# Side-chain swaps in a minibinder against a DUF6378 domain-containing protein

The starting design is a helical minibinder of 63 residues, and its target is a DUF6378 domain-containing protein.

Target: MPAPDYLRRAAEIMEERGKQYDKPEGERSMGKCVAAFNIVTGRDLTEADGWLLLQILKDVRQWQRPGFHLDSAEDCIAYAALKAEAKQREAACNAR

Starting binder: MSKEEEEKREKEAEVFAEFFIKEYFDDDDEIDEEDVKEAARDLSELLGMDEDFFYSIVKKILN

Predicted starting complex, target first:
Amino acid sequence: MPAPDYLRRAAEIMEERGKQYDKPEGERSMGKCVAAFNIVTGRDLTEADGWLLLQILKDVRQWQRPGFHLDSAEDCIAYAALKAEAKQREAACNAR
Amino acid sequence: MSKEEEEKREKEAEVFAEFFIKEYFDDDDEIDEEDVKEAARDLSELLGMDEDFFYSIVKKILN
């Protein structure tokens, strides 16, 4: 599959999953996930760090398995975009 | 650690583990015992937490 098609696929994934991630009371939001992680571990990860960790997770799975896993490649690209969005939002909050 | 603190820590662990586990397996249809062990190890190494603790959480979430 040509490289630009991966970008289009990632956008479709984000549109479908974005409805789930943007729910105010959604238990699966990355913000809630990272907050819980920080409580358990005593760390101070941000939402962008959470998306970074998922990117790493998907790359690790792709490299540890024989052949090619399309879902992992598409997910990694989608997570990169979500990471950028979260990082930009966090930087805007800190710029006050 | 009090009983309330232990219960809260376990609940919070389930919250973040559920999110990472679902993204880890994504659209995979078949998850066997080796997949569970691999996931627990990968998440433990990535997140810096106890592997046995993660294994118990992963099994609870997937069952």

The binder's first helix lies along target C33, A36, F37, I39 and V40 and continues toward L54 and L57. The acidic loop that follows approaches target K58 and D71, while the second helix covers F37, L53 and L57.

All structures and outcomes here are computed predictions, with no binding measurements behind them. Each round swaps binder residues in the reference, the best design so far.

## Round 1: E to N at position 12, V to I at 15

Q: E12 rests against target A36 and I39, and V15 against A36. What happens?

A: Predicted affinity is much higher, and this becomes the reference. Both positions keep their partners, while binder K8 gains target I39 and binder F20 loses L53 and L54. Less charge and more hydrocarbon may suit this nonpolar patch.

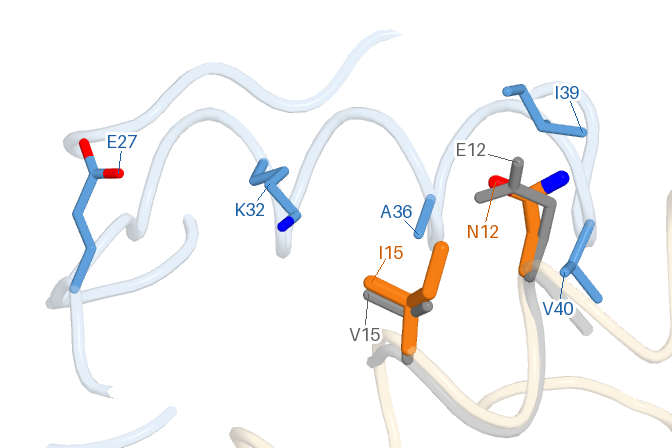
Swaps at 12 and 15 near target A36 and I39, with old side chains gray, new ones orange and target residues blue. Here and below, any dashes link polar atoms that lie close in one sampled model; the description keeps to bonds found in a majority of the models.

## Round 2: D to P at position 27, D to G at 28, D to T at 42

Q: Only D28 is steadily near the target, beside the like-charged D71. Does shedding acids matter?

A: Predicted affinity is essentially unchanged, so the reference stays. P27 meets target D71, and binder D26 and D29 pair with target R65, without a net benefit.

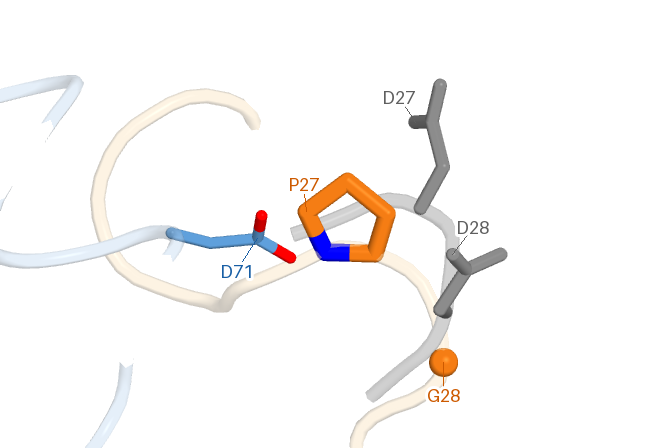
Swaps at 27 and 28 near target D71.

## Round 3: R to G at position 9, F to L at 19 and 20

Q: R9 grazes target V40, F19 contacts S29, M30, C33 and W51, and F20 contacts L57. How do smaller residues fare?

A: Predicted affinity is much lower, with no reliable pose. Lost aromatic packing or a helix loosened by glycine could be responsible.

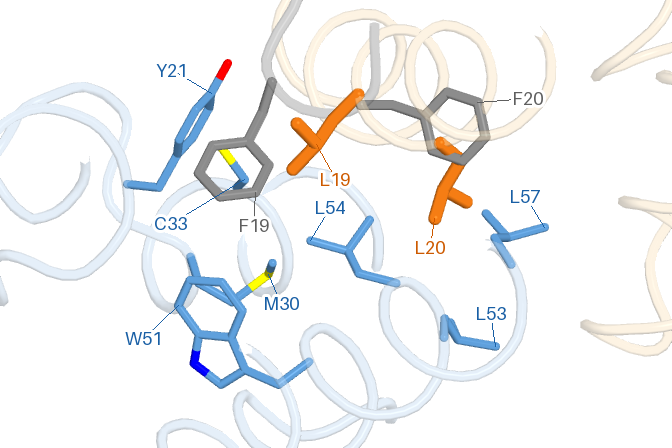
Swaps at 19 and 20 near target C33, W51 and L57.

## Round 4: E to K at position 23, F to Y at 25

Q: E23 pairs with target R17 and contacts L54, K58 and Y79; F25 brushes R61. What follows?

A: Predicted affinity is lower. Y25 still brushes target R61, but K23 loses Y79 and puts positive charge near R17, probably turning attraction into repulsion.

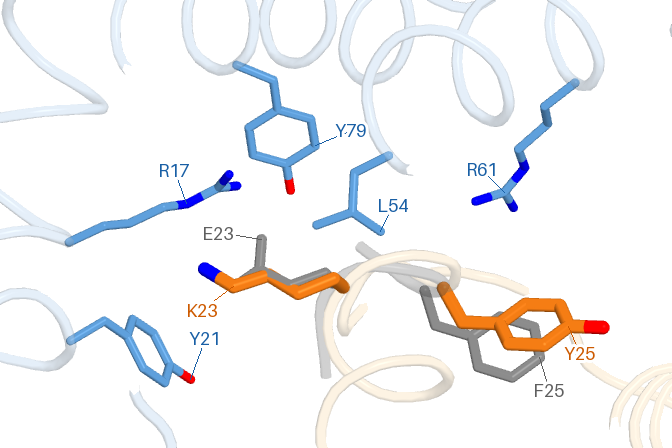
Swaps at 23 and 25 near target R17, R61 and Y79.

## Round 5: A to I at position 13, E to M at 23, D to N at 29

Q: A13 skims target V40, while E23 and D29 form salt bridges to R17 and R61. What is the effect?

A: Predicted affinity falls sharply, and the binder's placement is uncertain. Both salt-bridging charges are gone and position 13 is bulkier, but their shares cannot be separated.

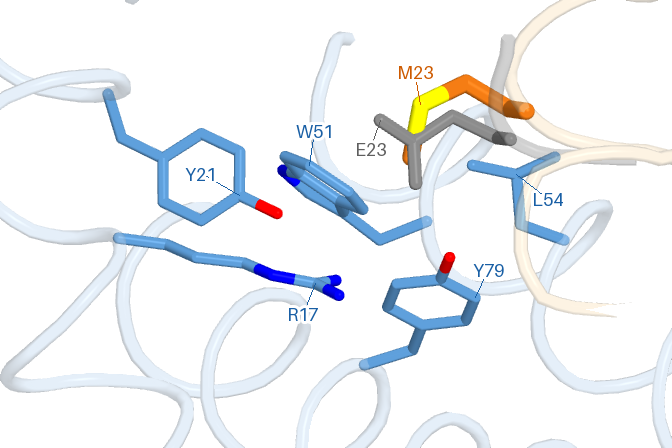
E to M at 23 near target R17 and Y79.

## Round 6: K to H at position 8, F to Q at 16, L to I at 46

Q: K8 contacts target I39, F16 contacts C33 and F37, and L46 grazes F37, T41 and L53. What results?

A: No dependable pose emerges, and predicted affinity is much lower. Polar glutamine on a hydrophobic patch is a plausible cause.

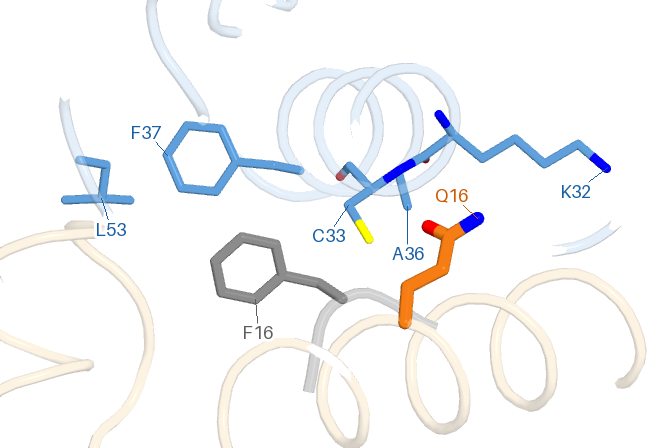
F to Q at 16 near target C33 and F37.

## Round 7: F to M at position 16, Y to E at 24, D to E at 26

Q: F16 covers target C33 and F37, Y24 lies against L57 and R61, and D26 pairs with K58. How does this variant compare?

A: Its predicted affinity is far lower and its pose unresolved. Removing two rings may cost too much packing.

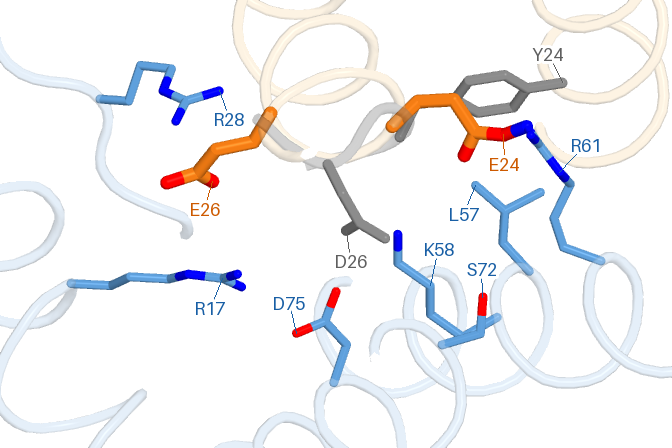
Swaps at 24 and 26 near target L57, K58 and R61.

## Round 8: F to V at position 19, E to A at 23, D to P at 27

Q: F19 contacts target S29, M30, C33 and W51, and E23 engages R17, L54, K58 and Y79. D27 has no steady partner. What changes?

A: Predicted affinity is higher, and all three swaps carry forward. V19 retains only target C33, and A23 keeps L54 and a backbone hydrogen bond to K58. P27 meets D71, and binder D26 and D29 gain salt bridges to R65. Similar loop contacts brought no gain in round 2, so the smaller residues at 19 and 23 may help the helix settle.

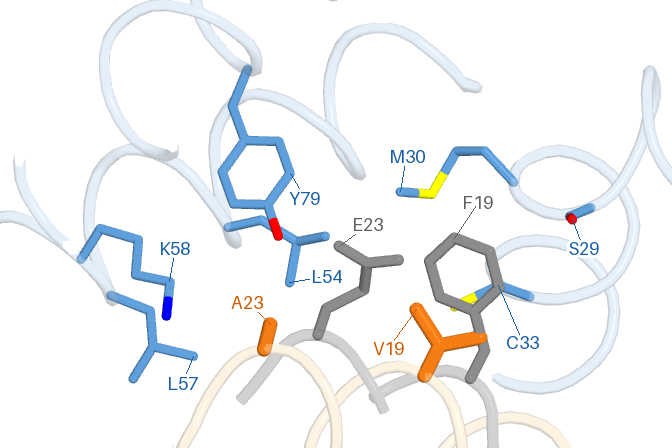
Swaps at 19 and 23 near target C33, L54 and K58.

## Round 9: R to K at position 9, S to K at 44, F to L at 54

Q: R9 grazes target V40; binder S44 and F54 have no steady target contact. Do these swaps register?

A: Predicted affinity rises, making this the reference. K9 sits more fully against target V40, while binder K44 and L54 still lack partners. The contacts explain little of the gain.

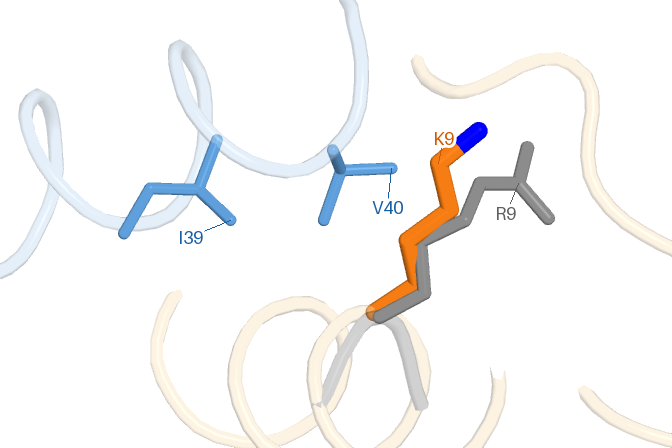
R to K at 9 near target I39 and V40.

## Round 10: K to R at position 9, F to I at 16, A to W at 23

Q: K9 touches target V40, F16 touches C33, F37 and L53, and A23 touches L54 and K58. What happens?

A: Predicted affinity is much lower, without a trustworthy pose. Tryptophan may crowd position 23, and isoleucine may fit poorly where the ring was.

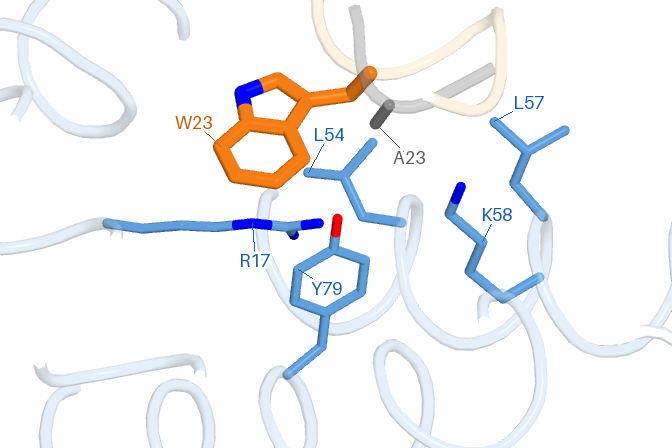
A to W at 23 near target L54 and K58.

## Round 11: N to D at position 12, D to F at 26

Q: N12 contacts target A36 and I39. D26 pairs with K58 and R65 and hydrogen-bonds to S72, near acidic D71 and D75. What is the result?

A: Predicted affinity drops steeply. D12 keeps the same partners, and F26 lies against target R61, R65, H69 and S72. That packing apparently cannot replace the salt bridges, though the new charge at 12 may also hurt.

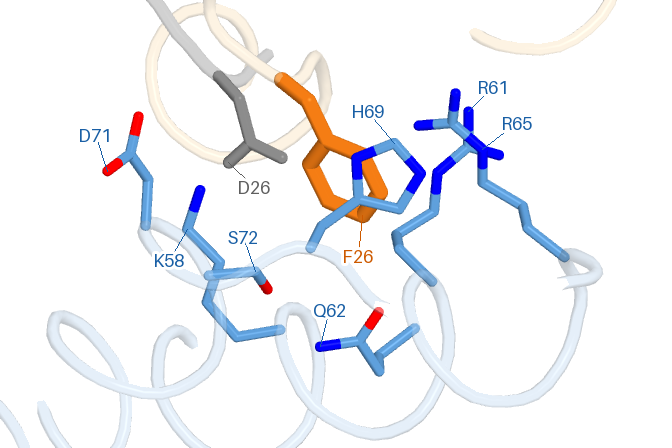
D to F at 26 near target K58, R65 and H69.

## Round 12: F to W at position 16, Y to H at 24, D to E at 26

Q: F16 covers target C33, F37 and L53, Y24 meets L57 and R61, and D26 bridges K58 and R65. How do related side chains fare?

A: Predicted affinity is far lower, and no pose is convincing. Exact size may matter as well as chemical class.

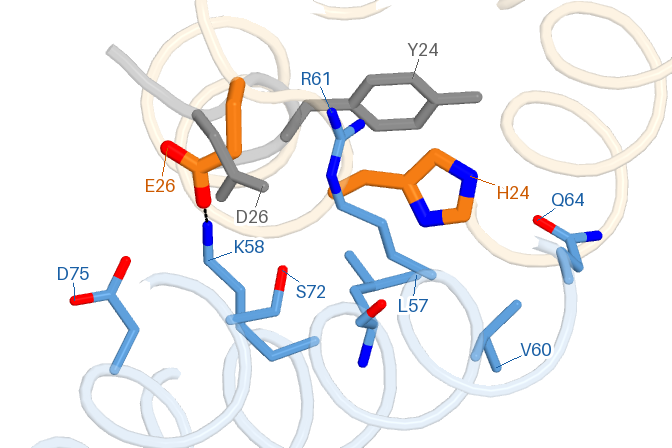
Swaps at 24 and 26 near target L57, K58 and R61.

## Round 13: F to I at position 16, D to E at 26, P to I at 27

Q: F16 sits on target C33, F37 and L53, D26 pairs with K58 and R65, and P27 touches D71. What follows?

A: The pose is uncertain and predicted affinity much lower. Besides losing a ring, the binder loses a proline that may shape its loop.

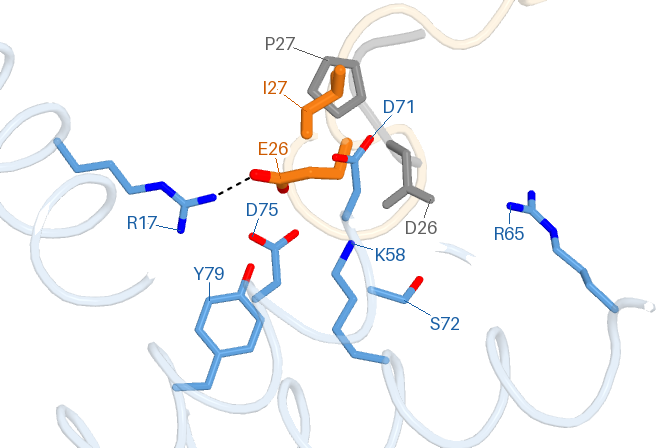
Swaps at 26 and 27 near target K58, R65 and D71.

## Round 14: F to Q at position 20, D to N at 26, M to Q at 49

Q: F20 contacts target L57, D26 pairs with K58 and R65, and M49 contacts V40. What do three amides do?

A: They give much lower predicted affinity and no reliable pose. Amides probably replace neither hydrophobic packing nor salt bridges.

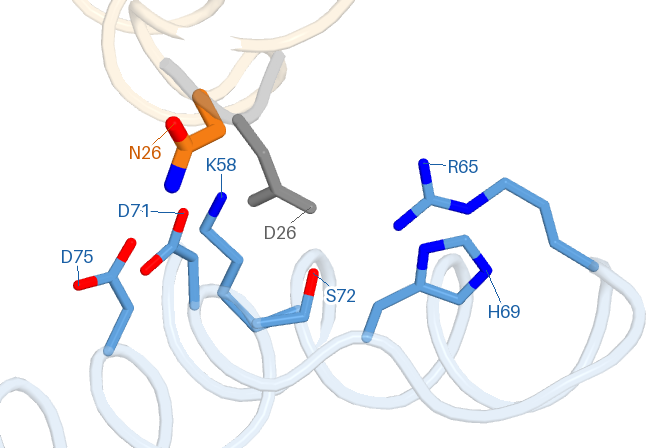
D to N at 26, overlaid on the reference pose, near target K58 and R65.

## Round 15: K to R at position 9, N to Y at 12, F to Y at 20

Q: K9 touches target V40, N12 touches A36 and I39, and F20 touches L57. How does this set compare?

A: Predicted affinity holds about level, and the reference stays. R9 only grazes target V40, Y12 keeps both partners, and Y20 adds L53. These sites seem to accommodate tyrosine, unless opposing effects cancel.

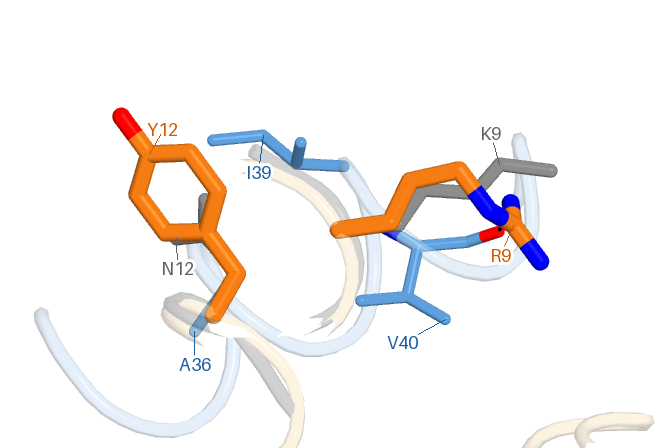
Swaps at 9 and 12 near target A36, I39 and V40.

## Round 16: I to E at position 15, F to Y at 16, D to E at 26

Q: I15 rests on target A36, F16 on C33, F37 and L53, and D26 bridges K58 and R65. What is the effect?

A: Predicted affinity is far lower. E15 merely brushes target K32 and A36, Y16 loses L53, and E26 keeps K58 but loses R65. Each loss could contribute.

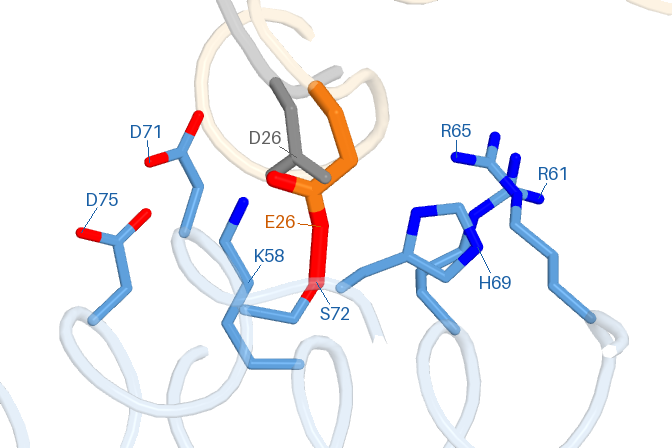
D to E at 26 near target K58, R65 and S72.

## Round 17: F to M at position 20, Y to E at 24

Q: F20 and Y24 both contact target L57, and Y24 also meets R61. What changes?

A: Predicted affinity falls a long way. M20 shifts to target L53 and L54, E24 keeps only a backbone hydrogen bond to R61, and binder D26 loses R65 and S72. Uncovering L57 may unsettle the neighbouring loop.

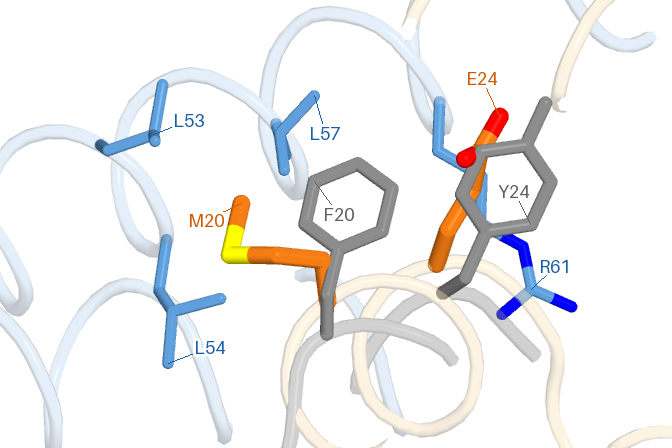
Swaps at 20 and 24 near target L53, L54, L57 and R61.

## Round 18: F to V at position 16, A to F at 23, D to M at 29

Q: F16 covers target C33, F37 and L53, A23 sits against L54, and D29 pairs with R61 and R65. What results?

A: Predicted affinity is much lower, with the pose in doubt. Reduced packing at 16, crowding at 23 and lost charge at 29 are all candidates.

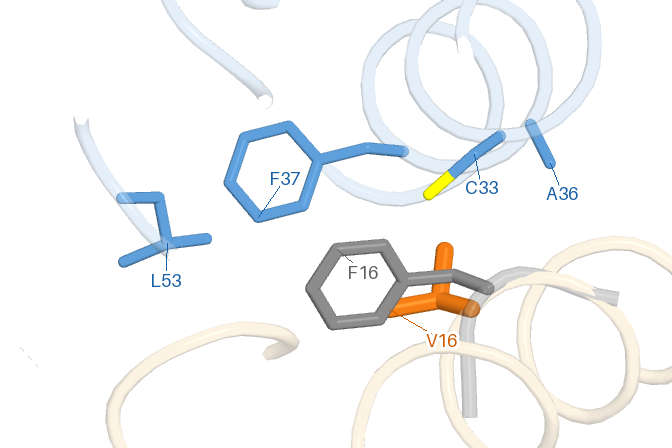
F to V at 16, overlaid on the reference pose, near target C33, F37 and L53.

## What the target wants

The best design is that of round 9, which includes the swaps from rounds 1 and 8. Its modelled interface is confident, and its predicted affinity is much higher than the starting design's.

Final binder: MSKEEEEKKEKNAEIFAEVFIKAYFDPDDEIDEEDVKEAARDLKELLGMDEDFLYSIVKKILN

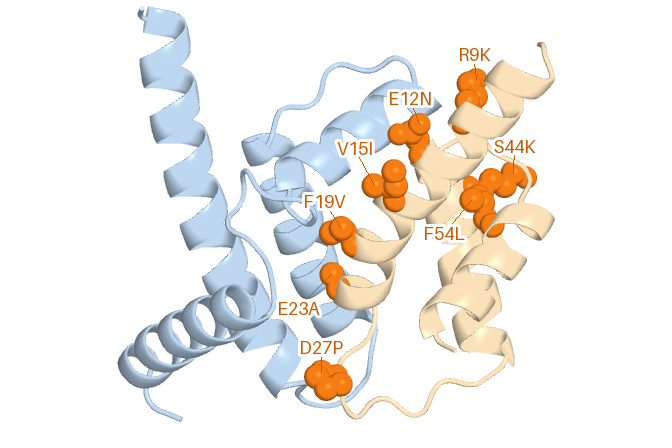
The final complex, with the target pale blue, the binder pale orange and side chains that differ from the start as orange spheres.

The predictions favor a hydrophobic helix face: binder F16 on target C33, F37 and L53, F or Y at 20 and Y24 over target L57, and binder I15 against A36. They also favor compact V19 and A23, a neutral residue at 12, and a loop whose D26 and D29 reach target K58, R61 and R65.

They argue against replacing F16, Y24 or D26, even with close relatives, and against bulk or positive charge at 23. Because every round combines swaps, each preference remains an inference.